Sequence variation and predicted binding of an antibody Fv at a loop-and-helix site on a DUF1064 domain-containing protein

The most distinctive residue of the site was a glutamate in a loop near the C-terminal end of the target, an acidic side chain in a neighbourhood rich in arginine and lysine. The target was a DUF1064 domain-containing protein, and the binder was an antibody Fv made up of a heavy (H:) and a light (L:) variable domain. Effects on binding are treated here as inferences from computation, not as observations, and the structures were likewise modelled.

Target sequence: MKIGNVSAIVRNKYHNRRTKGFDSAKEWRRNKELETLQRVGEISELNRQVPFVLMPSYTISDETTKQGFRTVREIRYIADFTYRLKDGTRIIEDVKGMQTDVFKLKRKLLERKIALGVIEGEFRIY

Starting binder sequence: VH: EVQLQESGTELVKPGASVKISCKASGYTFTSYYMHWVKQRPEQGLEWIGYINPKSGFTKYNEKFKVKATLTADQSSSTAYMQLNSLTSEDSAVYFCKRVSPWDPSLDYWGQGTTLTVSS VL: DIELTQSPSSLSASLGGKVTITCKASQDIVELYGWYQHKPGKGPRLLIHYTSALQPGIPSRFRGSGSGRDYSFSISNLEGGDIATYYCLQGRYPRTFGGGTKLEIK

In silico complex, binder last:
Amino acid sequence: MKIGNVSAIVRNKYHNRRTKGFDSAKEWRRNKELETLQRVGEISELNRQVPFVLMPSYTISDETTKQGFRTVREIRYIADFTYRLKDGTRIIEDVKGMQTDVFKLKRKLLERKIALGVIEGEFRIY
Amino acid sequence: EVQLQESGTELVKPGASVKISCKASGYTFTSYYMHWVKQRPEQGLEWIGYINPKSGFTKYNEKFKVKATLTADQSSSTAYMQLNSLTSEDSAVYFCKRVSPWDPSLDYWGQGTTLTVSS
Amino acid sequence: DIELTQSPSSLSASLGGKVTITCKASQDIVELYGWYQHKPGKGPRLLIHYTSALQPGIPSRFRGSGSGRDYSFSISNLEGGDIATYYCLQGRYPRTFGGGTKLEIK
Repeated sequence: MKIGNVSAIVRNKYHNRRTKGFDSAKEWRRNKELETLQRVGEISELNRQVPFVLMPSYTISDETTKQGFRTVREIRYIADFTYRLKDGTRIIEDVKGMQTDVFKLKRKLLERKIALGVIEGEFRIY
Repeated sequence: EVQLQESGTELVKPGASVKISCKASGYTFTSYYMHWVKQRPEQGLEWIGYINPKSGFTKYNEKFKVKATLTADQSSSTAYMQLNSLTSEDSAVYFCKRVSPWDPSLDYWGQGTTLTVSS
Repeated sequence: DIELTQSPSSLSASLGGKVTITCKASQDIVELYGWYQHKPGKGPRLLIHYTSALQPGIPSRFRGSGSGRDYSFSISNLEGGDIATYYCLQGRYPRTFGGGTKLEIK
């Protein structure tokens, strides 16, 4: 399966994942706003549901397993949107009504990688 | 199968310009950035810059901002690097390199283009 | 710019042995972008990404570690196919590489 920017042209289920709930409506309105901004040239490279790898998967020696090792699964942060401003700044945007403890942890990891240049962008909560 | 086919060996005069190509196949060209890297035996590897083929956005190492111009042609799935005002210090192997903007582990390199600038 | 001091510049080792290469950054880089293997006539190949994560298909005898400014890379059970030049890369812009380590096996 090809994963590039094309999977950000999502089936409407991301816009309607919560048949009730503020987050789905807020994300839908933000998407319409960003689409308009791109149409008029204020932003470019609009993408949706963009996965960022915060920690890649790896293997650890583990003699308690049959194979002698186990895989530690990767940690991803999925941004609601990314886009570029006119000055070339890449925005990594999340539209949140409620911030869980998991989100807060992932945000710290993402912002650290951004601050040191490992991930290119500027993180914003809408 | 992902492939990055670079133009072959180039022999050019000082002061001239050259345009090195990197033709991509086996993936969606506009979904990945194209980076360029210079290799010299005593200087090692130097990052030149990247282009997003979809938007045309570029970012350069300041050392190369005047020397190099990065472009991309979506219709031919080809990235280009033009080098101007060539000197012997531009003699090098130049690599194109496909990089995902969100999963850098999807890194893939071309075979390199050898440029010789001779007086 | 962030400088990467890679040591040693060359190595000679025996089949089945182990080698270690180090890469020291001029400032804290959080994580190393990766370690590359480069053989003549081919493009470089990413072996290890984000300090220690093996790329798919890379055997576990390749290892990376480190943090802050100090990173290392090792190859155990050396095989003839490991003859190459190895580079570290840091990912902040402008991206910079270590000076390289030429590995010979005798």

Residues were numbered sequentially along each chain shown. The glutamate was Glu120. Around it lay the strand residues Arg84, Gly88 and Arg90, the helical residues Arg112, Lys113, Ala115 and Leu116, and the loop residues Gly117 to Ile119. A more hydrophobic strand, Val50 to Val53, and the polar pair Glu45 and Asn47 completed the surface. Binder residues carry a chain prefix; target residues do not. The starting binder could not be placed reliably on the target, so its own contacts were unknown. In each trial the candidate was compared with the parent, the best design up to that point.

1. The first candidate carried the mutation H:Tyr33Trp, in the first heavy-chain loop. What the tyrosine had touched could not be stated, for want of a reliable model. The candidate outperformed the parent in silico by a wide margin and became the new parent. In its model, H:Trp33 lay against the target's Arg90 and Glu120. A plausible reason is size: the larger aromatic surface of tryptophan can cover more of two long side chains.

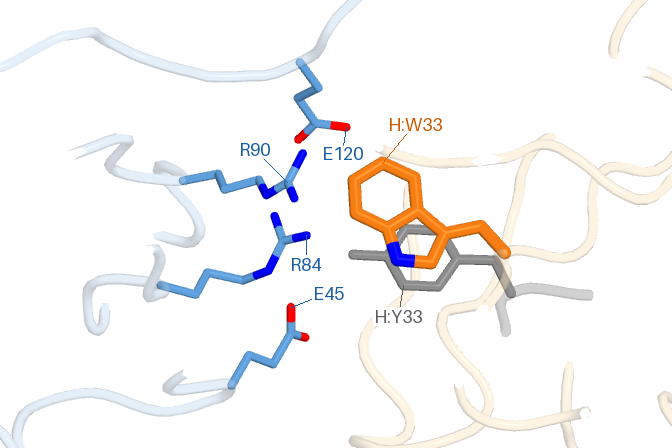
Close-up of H:Tyr33Trp with the target's Glu45, Arg84, Arg90 and Glu120; the old side chain is gray, the new one orange and the target residues blue. Each close-up shows one of several predicted models, with close polar atoms joined by dashes; only those that persist from model to model count as bonds in the text.

2. The next candidate combined H:Tyr50Asp/L:Glu31Asp. In the parent, H:Tyr50, in the second heavy-chain loop, packed against the target's Glu120 and hydrogen-bonded to it, while L:Glu31, in the first light-chain loop, formed a salt bridge with Arg112 and also touched Leu116. The candidate underperformed in silico by a wide margin, and the parent was kept. Neither new residue could be placed with confidence. Aspartate at H:50 would bring a negative charge towards Glu120, which probably did harm, but the shorter acid at L:31 may have contributed and the two effects could not be separated.

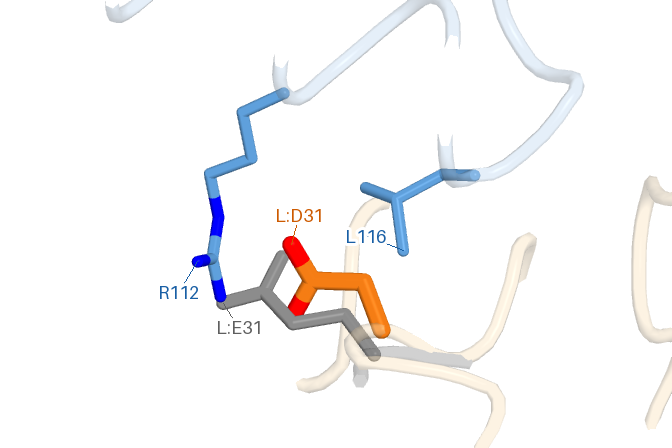
Close-up of L:Glu31Asp, laid onto the pose of the earlier design, with the target's Arg112 and Leu116.

3. H:Phe57Leu was tested alone. The phenylalanine, also in the second heavy-chain loop, rested on the target's Arg84 and Gly88. The candidate fell far below the parent in silico and was not carried forward. The model gave no dependable position for H:Leu57, so its contacts remained unknown. Leucine is hydrophobic too, but it lacks an aromatic ring, and this may be what was missed beside an arginine and a glycine.

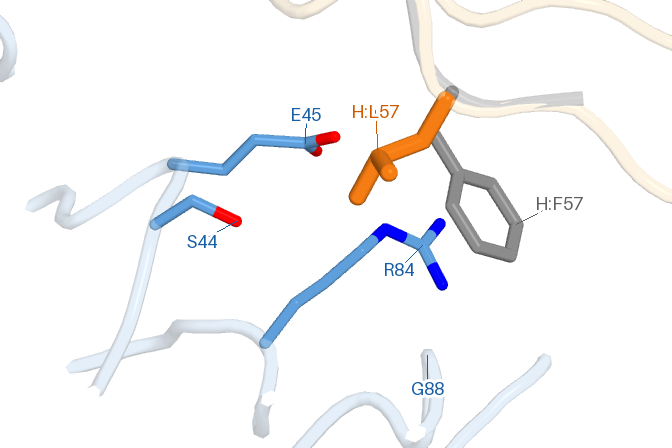
Close-up of H:Phe57Leu with the target's Ser44, Glu45, Arg84 and Gly88.

4. The mutations H:Asp103Arg/L:Ile29Lys were made together. H:Asp103, in the third heavy-chain loop, packed against the target's Val53, and L:Ile29, in the first light-chain loop, made only marginal contact with Leu116. The candidate underperformed in silico, and the parent stood. H:Arg103 kept its place against Val53 and gained a salt bridge with the target's Glu74, but it also came close to Arg76, which has the same charge. L:Lys29 remained marginal, near Ala115 and Leu116. Elsewhere, H:Trp102 gained contact with Val50, while L:Val30 lost its contact with Leu116. Repulsion from Arg76 may have offset the new salt bridge, although the light-chain mutation cannot be excluded as a cause.

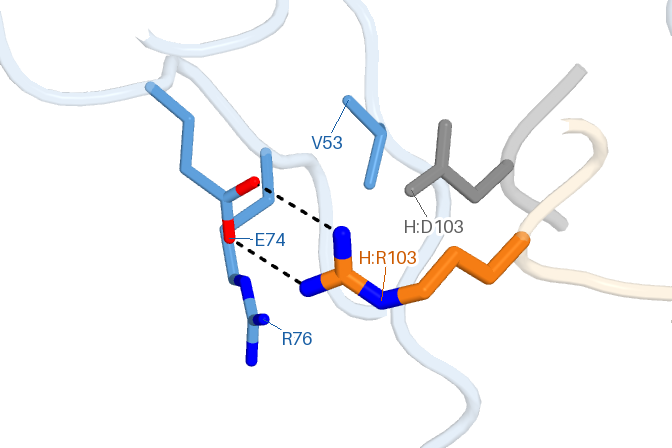
Close-up of H:Asp103Arg with the target's Val53, Glu74 and Arg76.

5. This candidate combined H:Lys54Gln/L:Leu32Ile. H:Lys54, in the second heavy-chain loop, had only a slight contact with the target's Asn47, and L:Leu32, in the first light-chain loop, had no lasting contact with the target. The candidate outperformed the parent in silico by a plain margin, and both mutations were carried forward. H:Gln54 hydrogen-bonded to Asn47 and packed against Glu45, whereas L:Ile32 still made no steady contact. L:Arg92 gave up its packing against Leu116. The neutral, polar amide of glutamine may suit Asn47 well, but the credit could not be assigned to it alone.

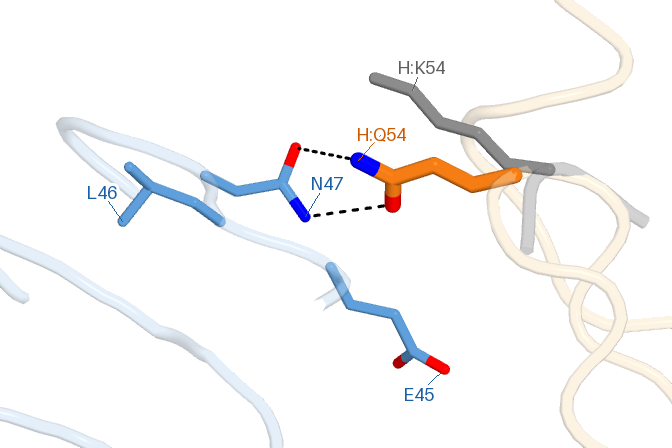
Close-up of H:Lys54Gln with the target's Glu45, Leu46 and Asn47.

6. H:Phe57Trp/H:Asp103Leu altered two heavy-chain loops at once. H:Phe57 still covered the target's Arg84 and Gly88, and H:Asp103 still lay against Val53. In silico the candidate did far worse than the parent, which was retained. H:Trp57 kept both of the old contacts, but H:Leu103 made only weak ones, with Pro51 and Val53. H:Trp102 gained contact with Val50; against this, H:Lys59 lost its salt bridge with Glu120, and H:Pro104 lost its packing against Ile119. The missing salt bridge offers a likely partial explanation, but which mutation disturbed it was not resolved.

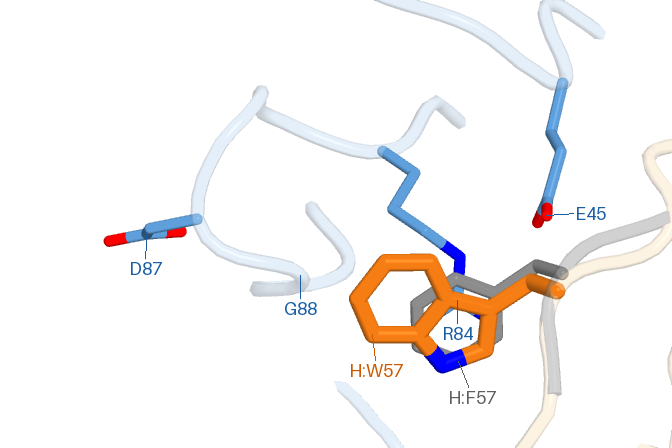
Close-up of H:Phe57Trp with the target's Glu45, Arg84, Asp87 and Gly88.

7. L:Tyr50Glu was a single mutation in the second light-chain loop, where the tyrosine packed against the target's Lys113 and Val118. The candidate outperformed the parent in silico, again plainly, and replaced it. L:Glu50 formed a salt bridge with Lys113 and kept its contact with Val118. L:Val30 also gained contact with Ala115, while H:Lys59 came close to the like-charged Arg84. The simplest inference is that a negative charge answered the positive charge of Lys113 without giving up the neighbouring valine.

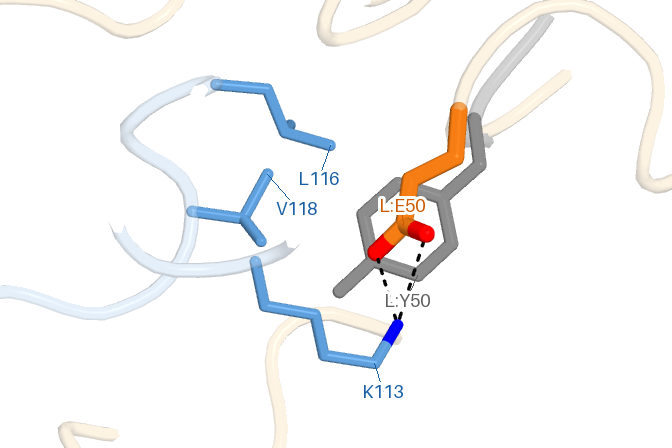
Close-up of L:Tyr50Glu with the target's Lys113, Leu116 and Val118.

8. The pair H:Phe57Met/L:Arg92Ser followed. H:Phe57 occupied its usual place on the target's Arg84 and Gly88, and the side chain of L:Arg92, in the third light-chain loop, hydrogen-bonded to the backbone of Ala115. The candidate underperformed in silico by a wide margin, leaving the parent unchanged. Neither replacement could be located reliably. Methionine has no aromatic ring and serine is much shorter than arginine, so either loss could have weakened the predicted interface; their shares were not separated.

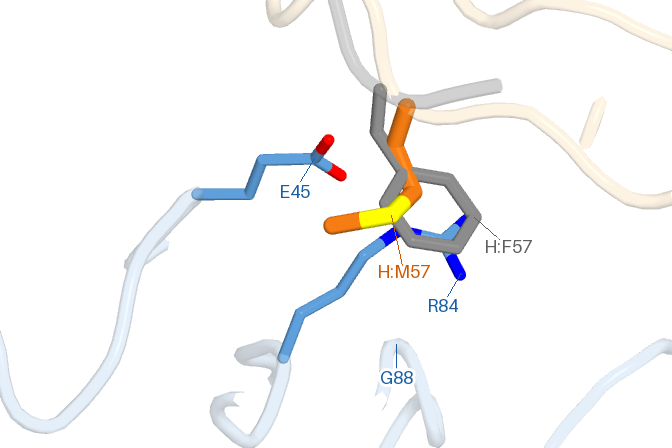
Close-up of H:Phe57Met with the target's Glu45, Arg84 and Gly88.

9. H:Tyr50Phe removed a single hydroxyl group. In the parent, H:Tyr50 hydrogen-bonded to the target's Arg84 and Glu120. The candidate underperformed in silico, though not as severely as the preceding one, and was set aside. H:Phe50 retained only slight contact with Arg84 and Glu120, and L:Tyr93 lost its hydrogen bond to Glu120. H:Lys59 also moved out of the range of Arg84. Since phenylalanine keeps the ring but cannot form the side-chain hydrogen bonds, the hydroxyl was probably what mattered.

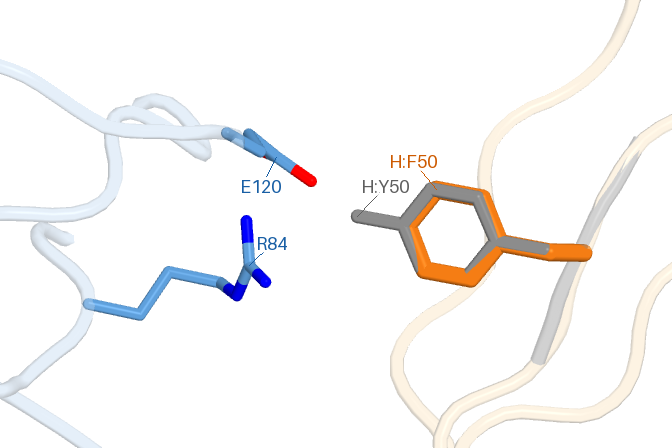
Close-up of H:Tyr50Phe with the target's Arg84 and Glu120.

10. L:Gly91Val/L:Tyr93Phe changed two residues of the third light-chain loop. L:Gly91 made slight contact with the target's Leu116 and Gly117, while L:Tyr93 packed against Glu120 and hydrogen-bonded to it. The candidate was level with the parent in silico, and the parent was kept. L:Val91 packed against Gly117 and Val118, but L:Phe93 had no steady contact, and L:Arg95 lost its hydrogen bond to the backbone of Gly117. The added hydrophobic contact may have balanced the lost polar ones.

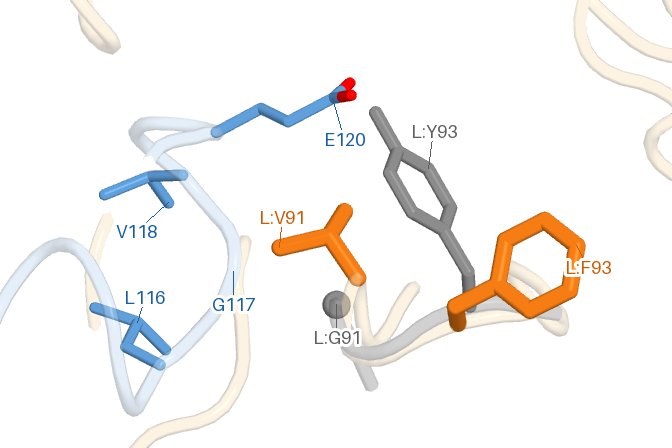
Close-up of L:Gly91Val/L:Tyr93Phe with the target's Leu116, Gly117, Val118 and Glu120.

11. H:Phe57Tyr added a hydroxyl group to the aromatic ring that covered the target's Arg84 and Gly88. In silico the candidate was indistinguishable from the parent, which was retained. H:Tyr57 packed against the same two residues. The shared ring probably accounts for the similarity, and the hydroxyl brought no recorded new contact.

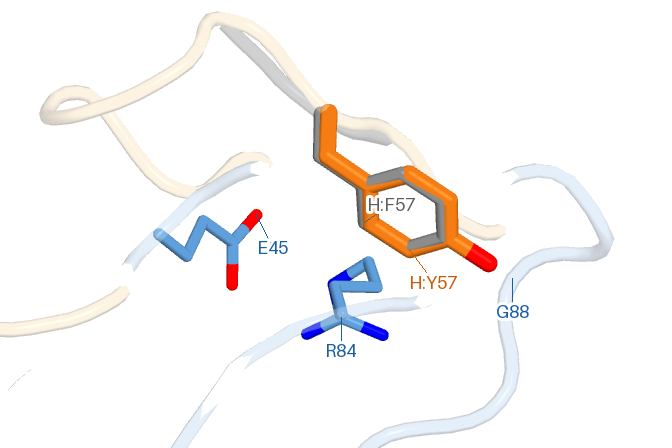
Close-up of H:Phe57Tyr with the target's Glu45, Arg84 and Gly88.

12. H:Ser31Asp placed an acid in the first heavy-chain loop, at a position where the serine had no steady contact with the target. The candidate matched the parent in silico, and the parent remained in place. H:Asp31 had no steady contact either, which is consistent with a position outside the predicted interface.

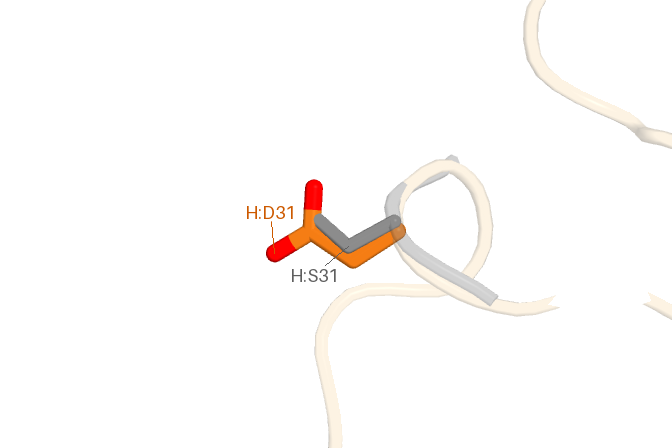
Close-up of H:Ser31Asp, with no target residue close enough to be drawn.

13. H:Tyr50Trp/L:Glu31Asp returned to two earlier positions. H:Tyr50 hydrogen-bonded to the target's Arg84 and Glu120, and L:Glu31 formed its salt bridge with Arg112 while packing against that residue and Leu116. The candidate fell far short of the parent in silico and was not adopted. No reliable placement was obtained for either new side chain. Tryptophan is bulkier than tyrosine and lacks its hydroxyl, which may have been unfavourable at H:50, but the shorter acid at L:31 was again a possible contributor.

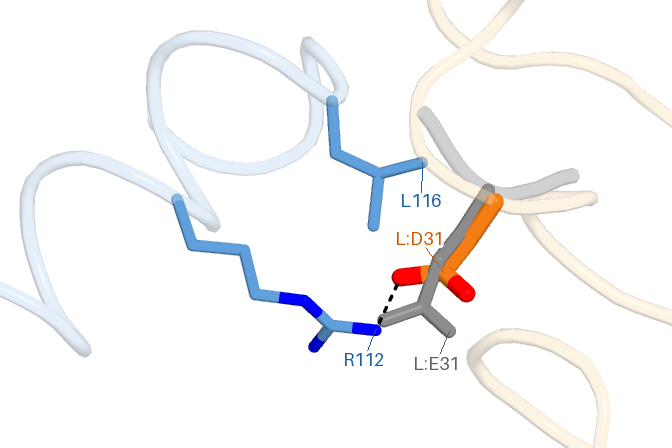
Close-up of L:Glu31Asp with the target's Arg112 and Leu116.

14. L:Gly91Pro was tested alone, replacing a glycine that made slight contact with the target's Leu116 and Gly117. The candidate performed about as well as the parent in silico, so the parent was kept. L:Pro91 packed against Leu116 and Val118. H:Gln54 and L:Arg92 gained hydrogen bonds to the backbone of Leu46 and Leu116 respectively, whereas L:Val30 lost its contacts with Arg112 and Ala115, and H:Lys59 no longer lay close to Arg84. These gains and losses may have cancelled.

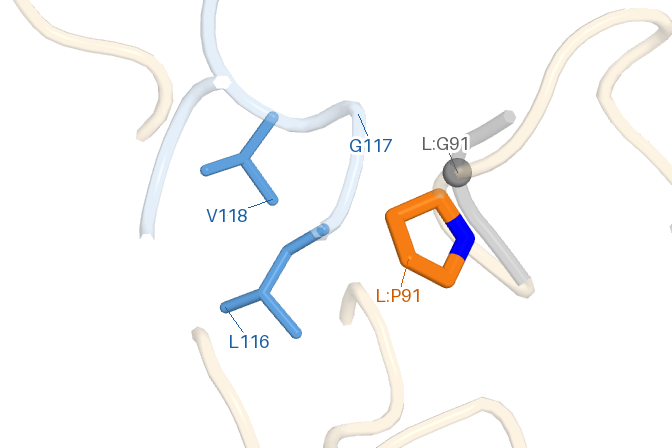
Close-up of L:Gly91Pro with the target's Leu116, Gly117 and Val118.

The best design overall was therefore the parent established by L:Tyr50Glu. It carried H:Tyr33Trp, H:Lys54Gln, L:Leu32Ile and L:Tyr50Glu, and it was predicted to outperform the starting binder by a wide margin.

Final binder sequence: VH: EVQLQESGTELVKPGASVKISCKASGYTFTSYWMHWVKQRPEQGLEWIGYINPQSGFTKYNEKFKVKATLTADQSSSTAYMQLNSLTSEDSAVYFCKRVSPWDPSLDYWGQGTTLTVSS VL: DIELTQSPSSLSASLGGKVTITCKASQDIVEIYGWYQHKPGKGPRLLIHETSALQPGIPSRFRGSGSGRDYSFSISNLEGGDIATYYCLQGRYPRTFGGGTKLEIK

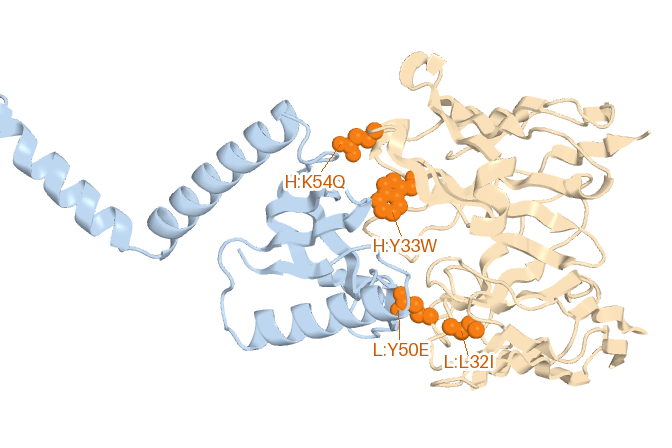
The whole final complex, with the target pale blue, the binder pale orange, and the side chains that differ from the start shown as orange spheres.

Taken together, the predictions favored a binder that answered the charges of this target while covering its hydrophobic patches. Around Glu120, they favored tryptophan at H:33 and tyrosine at H:50. Phenylalanine at H:50 was worse on its own, and aspartate and tryptophan failed there only in company with L:Glu31Asp. H:Lys59 supplied a salt bridge to Glu120 in the final model, despite lying near Arg84.

At H:57, beside Arg84 and Gly88, phenylalanine and tyrosine were equivalent, and leucine was a poor substitute. Methionine and tryptophan also fared badly, but each was tested with a second mutation. On the helix, the predictions favored acids: glutamate at L:50 for Lys113, and glutamate at L:31 for Arg112, where shortening to aspartate was best avoided, though it was never tested alone.

Near Glu45 and Asn47, a neutral polar residue such as glutamine at H:54 appeared suitable, with the reservation that L:Leu32Ile accompanied it. In the final model, H:Asn52 and H:Ser55 also hydrogen-bonded to Glu45. Along the hydrophobic strand, H:Trp102 covered Pro51 and Phe52, and H:Asp103 lay against Val53. Both replacements at H:103 coincided with losses, but neither was isolated. L:91 tolerated proline, and also valine in combination, without predicted benefit. The long, polar L:Arg92 was best kept, with the same caution about combined mutations. Whether any of these designs binds in reality remains unknown.